User: A tyrosine at the very tip of the chain marks one end of an arginine-rich site on FliJ, a flagellar protein from Burkholderia. I have a two-helix minibinder for that site.

Target: MKATDVGIRVLATLDARAMRQARDLAGQRAVMAGFATRRAALLMEIGEFEARRTACSMPGSYRPGEWARQCGRLAAIGHEILLREMELTELDERRAQAEDAYRQALAVASHLERRKRKHADRLRQLRRLANAVRERRDESDILDERVNGTSTLY

Starting binder: DKEAKEIEEIAELIRQMQRLAEAMERAESSGGPNDDESASIDRLAEKLDSLYERILRFLRKLRKA

Model: Every structure and binding effect here is predicted by computation, and none is measured. Each mutant is built on and compared with the incumbent, the best design so far. Changed residues are the binder's, and the partners they touch are FliJ's.

User: What does Asp49Leu do?

Model: Asp49, on helix 2, forms salt bridges with Lys118 and Arg122. The mutant scores level with the starting design, which stays. Leucine rests against Lys118 and His119, so packing may compensate for the lost charge pairs.

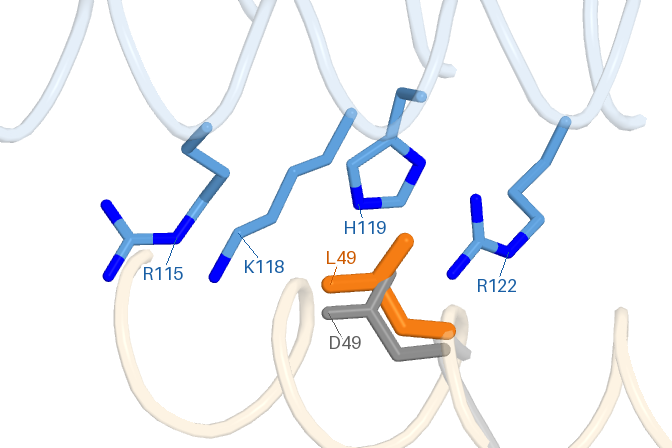
Asp49Leu near Lys118, His119 and Arg122, with the old side chain gray, the new one orange and target residues blue. Throughout, dashed lines are the polar contacts of just the one model drawn; the discussion ignores those that don't recur across predictions.

User: And Glu25Gln?

Model: Glu25, on helix 1, makes a salt bridge with Arg9. The modelled interaction gets much weaker. Glutamine is similar in size and still hydrogen-bonds to Arg9, which suggests that the negative charge is what matters.

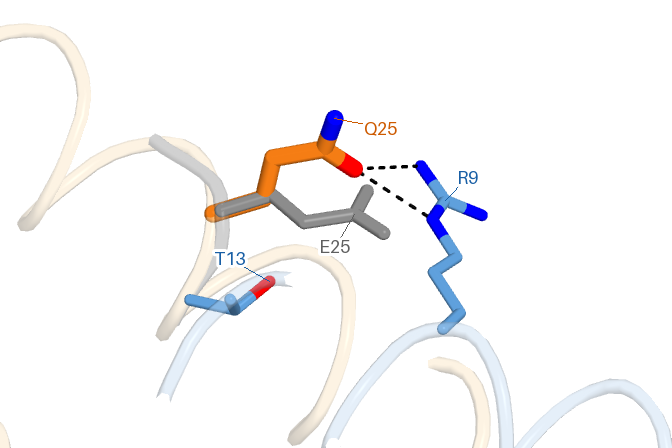
Glu25Gln beside target Arg9 and Thr13.

User: What about Ala11Gly + Glu22Ile?

Model: In helix 1, Ala11 grazes Leu153 and Glu22 grazes Arg9. This pair scores below the incumbent. Gly11 has no steady partner, while Ile22 still brushes Arg9. Glycine may loosen the helix, or losing an acid may reduce attraction; the effects cannot be separated.

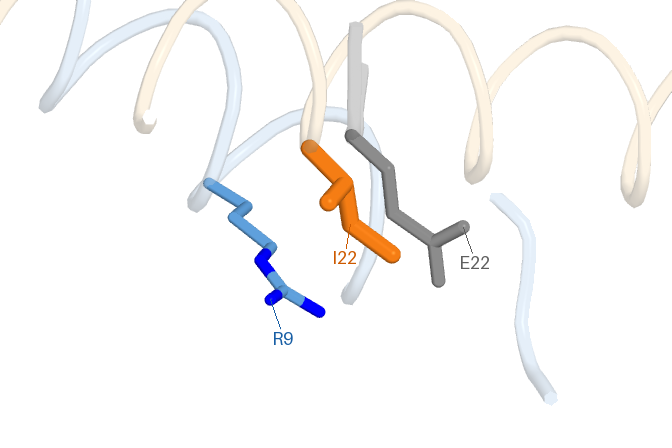
Glu22Ile beside target Arg9.

User: How does Ile14Leu + Leu59Met fare?

Model: Ile14 on helix 1 sits against Ala3 and Leu153, and Leu59 on helix 2 against Leu129 and Tyr154. The mutant is far less likely to bind, by the model. No reliable arrangement emerges, so contacts cannot explain why, though side-chain shape may matter at either position.

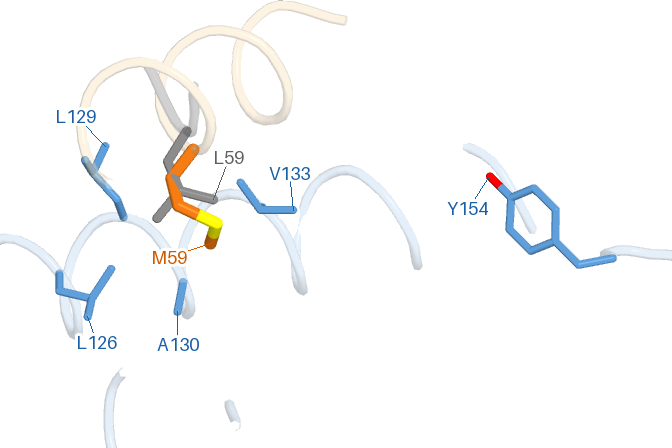
Leu59Met with target Leu129, Ala130 and Tyr154.

User: What happens with Glu46Pro + Ala65Val?

Model: Glu46 in helix 2 pairs with Arg115, and the terminal Ala65 makes a backbone hydrogen bond to Arg136. The modelled interaction weakens. Val65 keeps its bond, but Pro46 has no stable contact. Binder Asp42 also loses its bridge to Arg115, and binder Gly31 its bond to Arg20. Proline plausibly distorts the helix, although it is not tested alone.

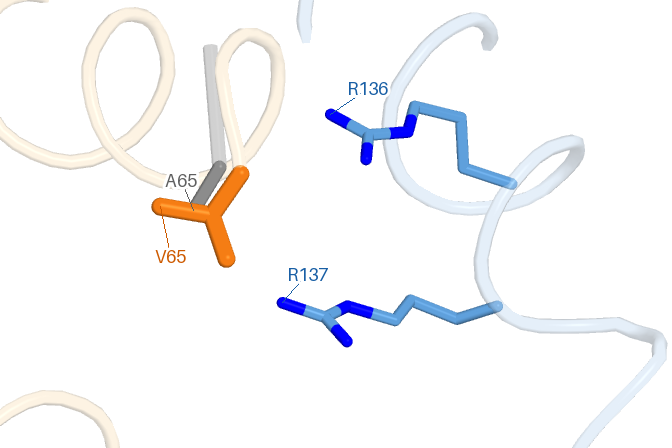
Ala65Val near target Arg136 and Arg137.

User: And Gln18Val + Arg63Ile?

Model: Gln18 on helix 1 touches Met1; Arg63 on helix 2 touches Leu129 and has a backbone hydrogen bond to Arg136. The mutant scores below the incumbent. Those contacts all persist, and Ile63 adds Ala132 and Val133, so the contacts leave the drop unexplained.

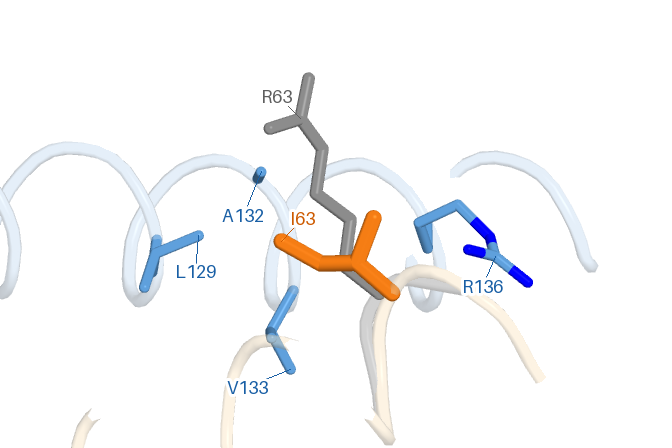
Arg63Ile among target Leu129, Ala132, Val133 and Arg136.

User: What about Ala45His + Asp49Leu?

Model: Ala45 on helix 2 lies against Arg115, while Asp49 bridges to Lys118 and Arg122. This mutant is more likely to bind, by the model, and becomes the incumbent. His45 contacts Leu14, Arg115 and His119, hydrogen-bonding to the last two, and Leu49 lies along Lys118 and Arg122. Binder Asp42 gains a bridge to Arg17, while binder Met24 lets go of Leu14.

Since Asp49Leu alone is neutral, histidine probably drives the gain, perhaps with leucine's help. Its ring can fill space that alanine leaves open while satisfying polar neighbours.

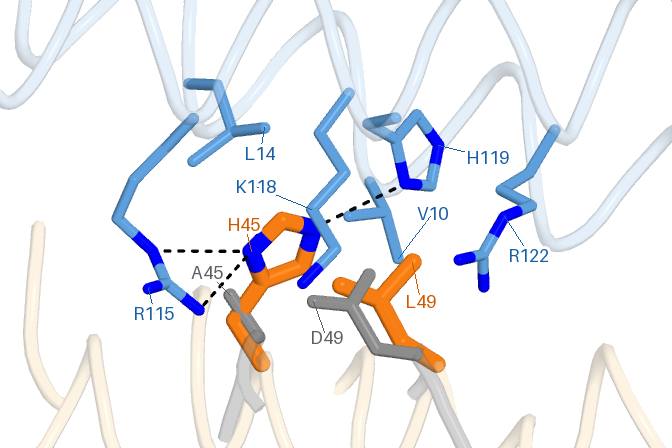
Ala45His + Asp49Leu facing target Leu14, Arg115, Lys118, His119 and Arg122.

User: What does Ile7Glu do?

Model: Ile7, early in helix 1, touches Arg146 and Thr150. The modelled interaction holds steady, and the change is not kept. Glu7 only skims Arg137 and Leu153, and binder Glu3 loses a bridge to Arg146, so this edge seems to contribute little.

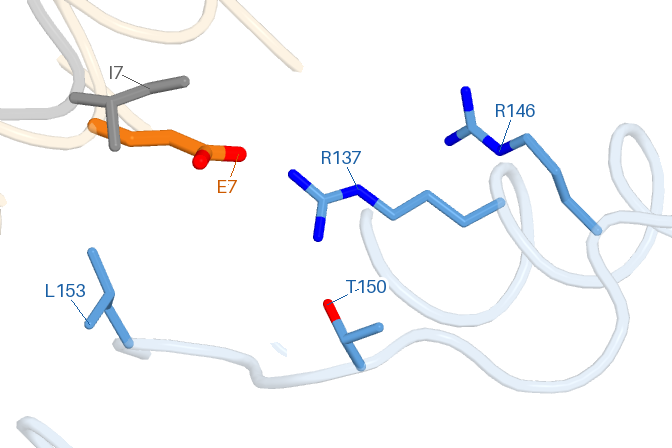
Ile7Glu near target Arg137, Arg146, Thr150 and Leu153.

User: And Arg60Gln?

Model: Arg60, on helix 2, leans on Leu129. The mutant scores about even, leaving the incumbent in place. Glutamine keeps that contact, which apparently needs no positive charge.

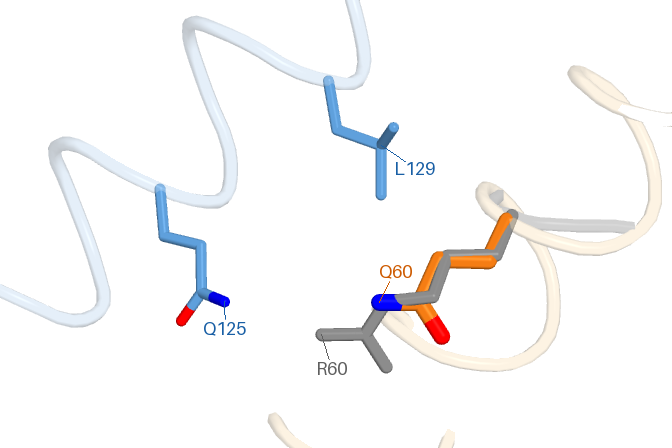
Arg60Gln beside target Gln125 and Leu129.

User: How about Lys64Arg?

Model: Lys64, at the end of helix 2, hardly reaches Arg136. Binding is about as likely, by the model, so lysine stays. Arginine is just as peripheral and carries the same charge, which probably explains the tie.

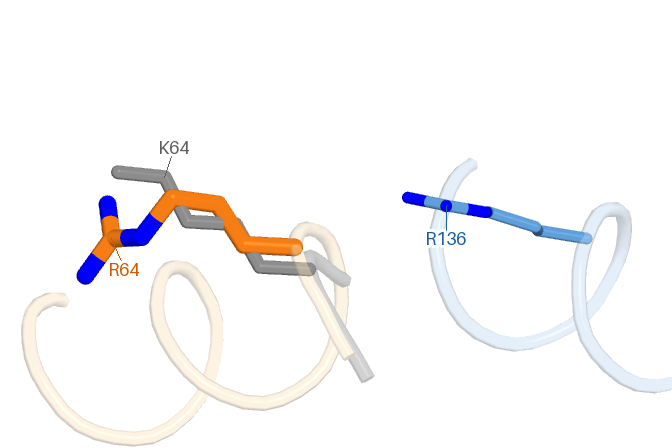
Lys64Arg near target Arg136.

User: What happens with Ile41Phe?

Model: Ile41, on helix 2, touches Arg17. The modelled interaction gets stronger, and the change is carried forward. Phenylalanine spans Thr13, Leu14 and Arg17. Binder Glu25 now meets Thr13, and binder Glu28 takes over the Arg17 salt bridge from binder Asp42. The broad ring likely covers surface that isoleucine cannot reach.

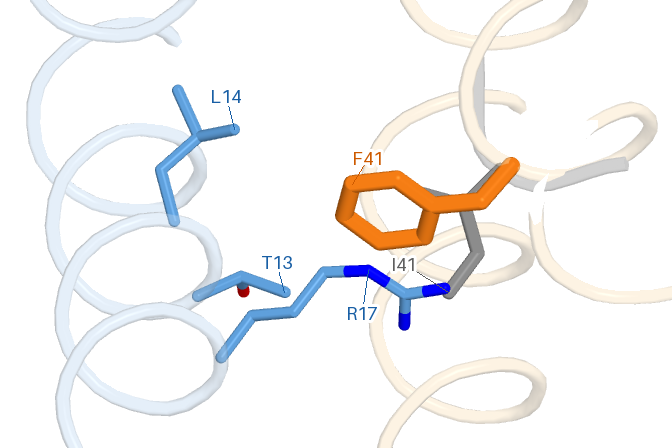
Ile41Phe against target Thr13, Leu14 and Arg17.

User: And Glu46Asp?

Model: In the incumbent, Glu46 lies against Arg115 and bridges to both it and Lys118. The mutant scores about the same and is set aside. The shorter aspartate retains only the Arg115 bridge, which may be enough.

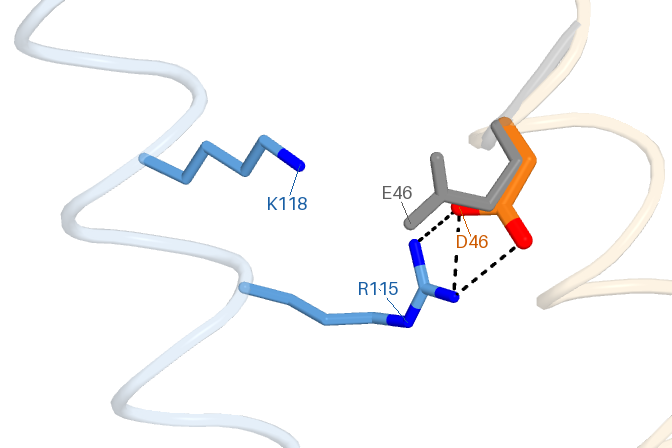
Glu46Asp beside target Arg115 and Lys118.

User: How does Gln18Tyr + Leu59Ile fare?

Model: Gln18 touches Met1, and Leu59 nestles among Leu129, Ala130 and Tyr154. By the model, this pair is less likely to bind. Tyr18 adds Val6 and a hydrogen bond to the Lys2 backbone, while Ile59 trades Ala130 for Thr150. Binder Tyr52 gains hydrogen bonds, but binder Glu22 loses its Arg9 bridge and binder Ala11 its Leu153 contact. Either change might shift how the helices sit.

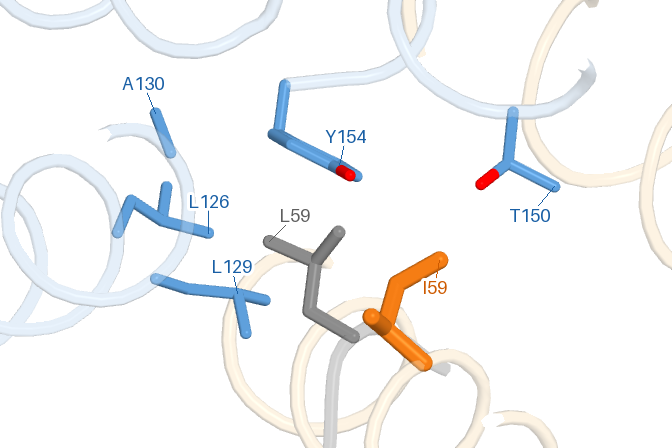
Leu59Ile among target Leu129, Ala130, Thr150 and Tyr154.

User: What about Leu56Met?

Model: Leu56, on helix 2, rests on Gln125 and Leu126. The modelled interaction is essentially unchanged, so leucine remains. Methionine keeps both partners and reaches Leu129, suggesting room for another hydrophobic shape.

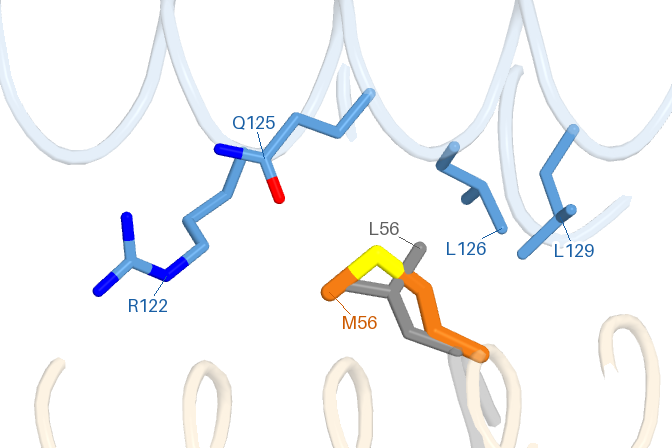
Leu56Met near target Gln125, Leu126 and Leu129.

User: What does Ile7Glu do on the present incumbent?

Model: Here Ile7 touches only Thr150. The mutant scores on a par with the incumbent and is not adopted. Glu7 merely brushes Arg137, again suggesting a minor position.

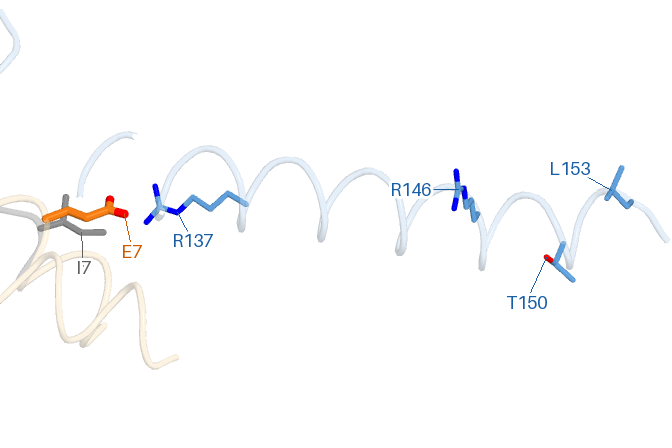
Ile7Glu with target Arg137 and Thr150.

User: And Pro33Ser + Leu56Phe?

Model: Pro33, in the connecting loop, grazes Arg20, while Leu56 meets Gln125 and Leu126. Predicted binding hardly moves, and neither change is kept. Ser33 stays marginal; Phe56 adds Arg122 and Leu129. As with methionine, wider contact here brings no evident benefit.

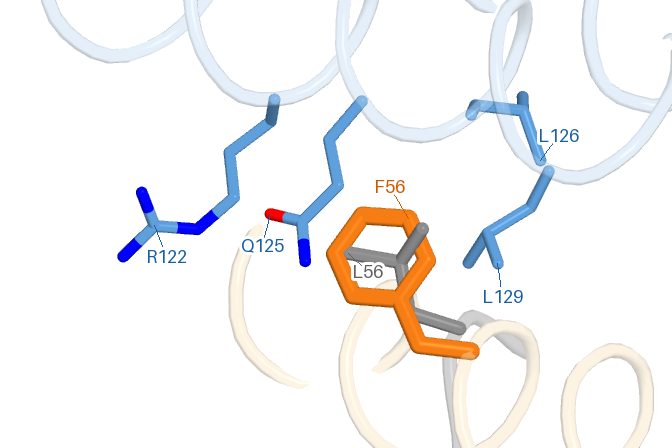
Leu56Phe among target Arg122, Gln125, Leu126 and Leu129.

User: What happens with Ala4Arg + Glu25Leu?

Model: Ala4 on helix 1 has no steady partner; Glu25 touches Thr13 and bridges to Arg9. The mutant scores far below the incumbent. Arg4 finds no partner either, and Leu25 contacts Arg9 and Val10 without a salt bridge. Binder Ala11, Ile14 and Met17 also lose packing. Given Glu25Gln, the missing charge is the likely cause, though Arg4 may contribute.

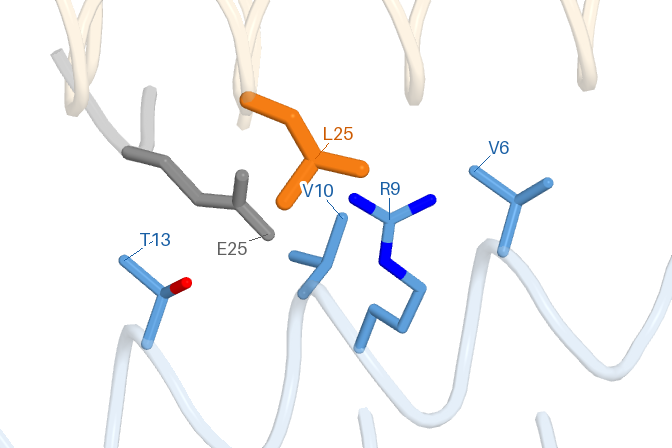
Glu25Leu near target Arg9, Val10 and Thr13.

User: Which design comes out best overall?

Model: Ala45His + Asp49Leu + Ile41Phe, which scores above the start and has a confidently predicted interface.

Its sequence: DKEAKEIEEIAELIRQMQRLAEAMERAESSGGPNDDESASFDRLHEKLLSLYERILRFLRKLRKA

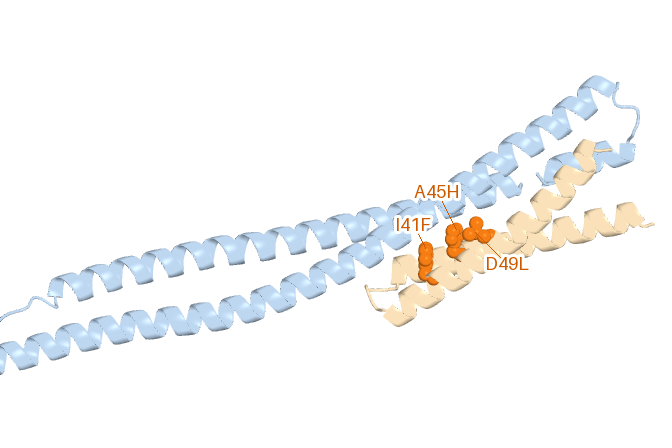
The final complex, with the target pale blue, the binder pale orange and the changed side chains as orange spheres.

User: So what does FliJ want from a binder?

Model: The predictions favor acids facing its basic residues, above all binder Glu25 opposite target Arg9. Binder Glu28, Asp42, Glu46 and Glu53 supply further salt bridges, though position 49 does as well with leucine. They also favor rings near target Leu14: phenylalanine at binder position 41 and a hydrogen-bonding histidine at 45, alongside Leu49.

Binder Ile14, Tyr52, Leu56 and Leu59 provide hydrophobic packing. Position 56 accepts other large nonpolar residues, and 7, 60 and 64 tolerate the changes tried. Ile14 and Leu59 are safest retained, although the evidence comes only from paired changes. The predictions argue against neutralizing Glu25 and, more tentatively, against glycine or proline within the helices.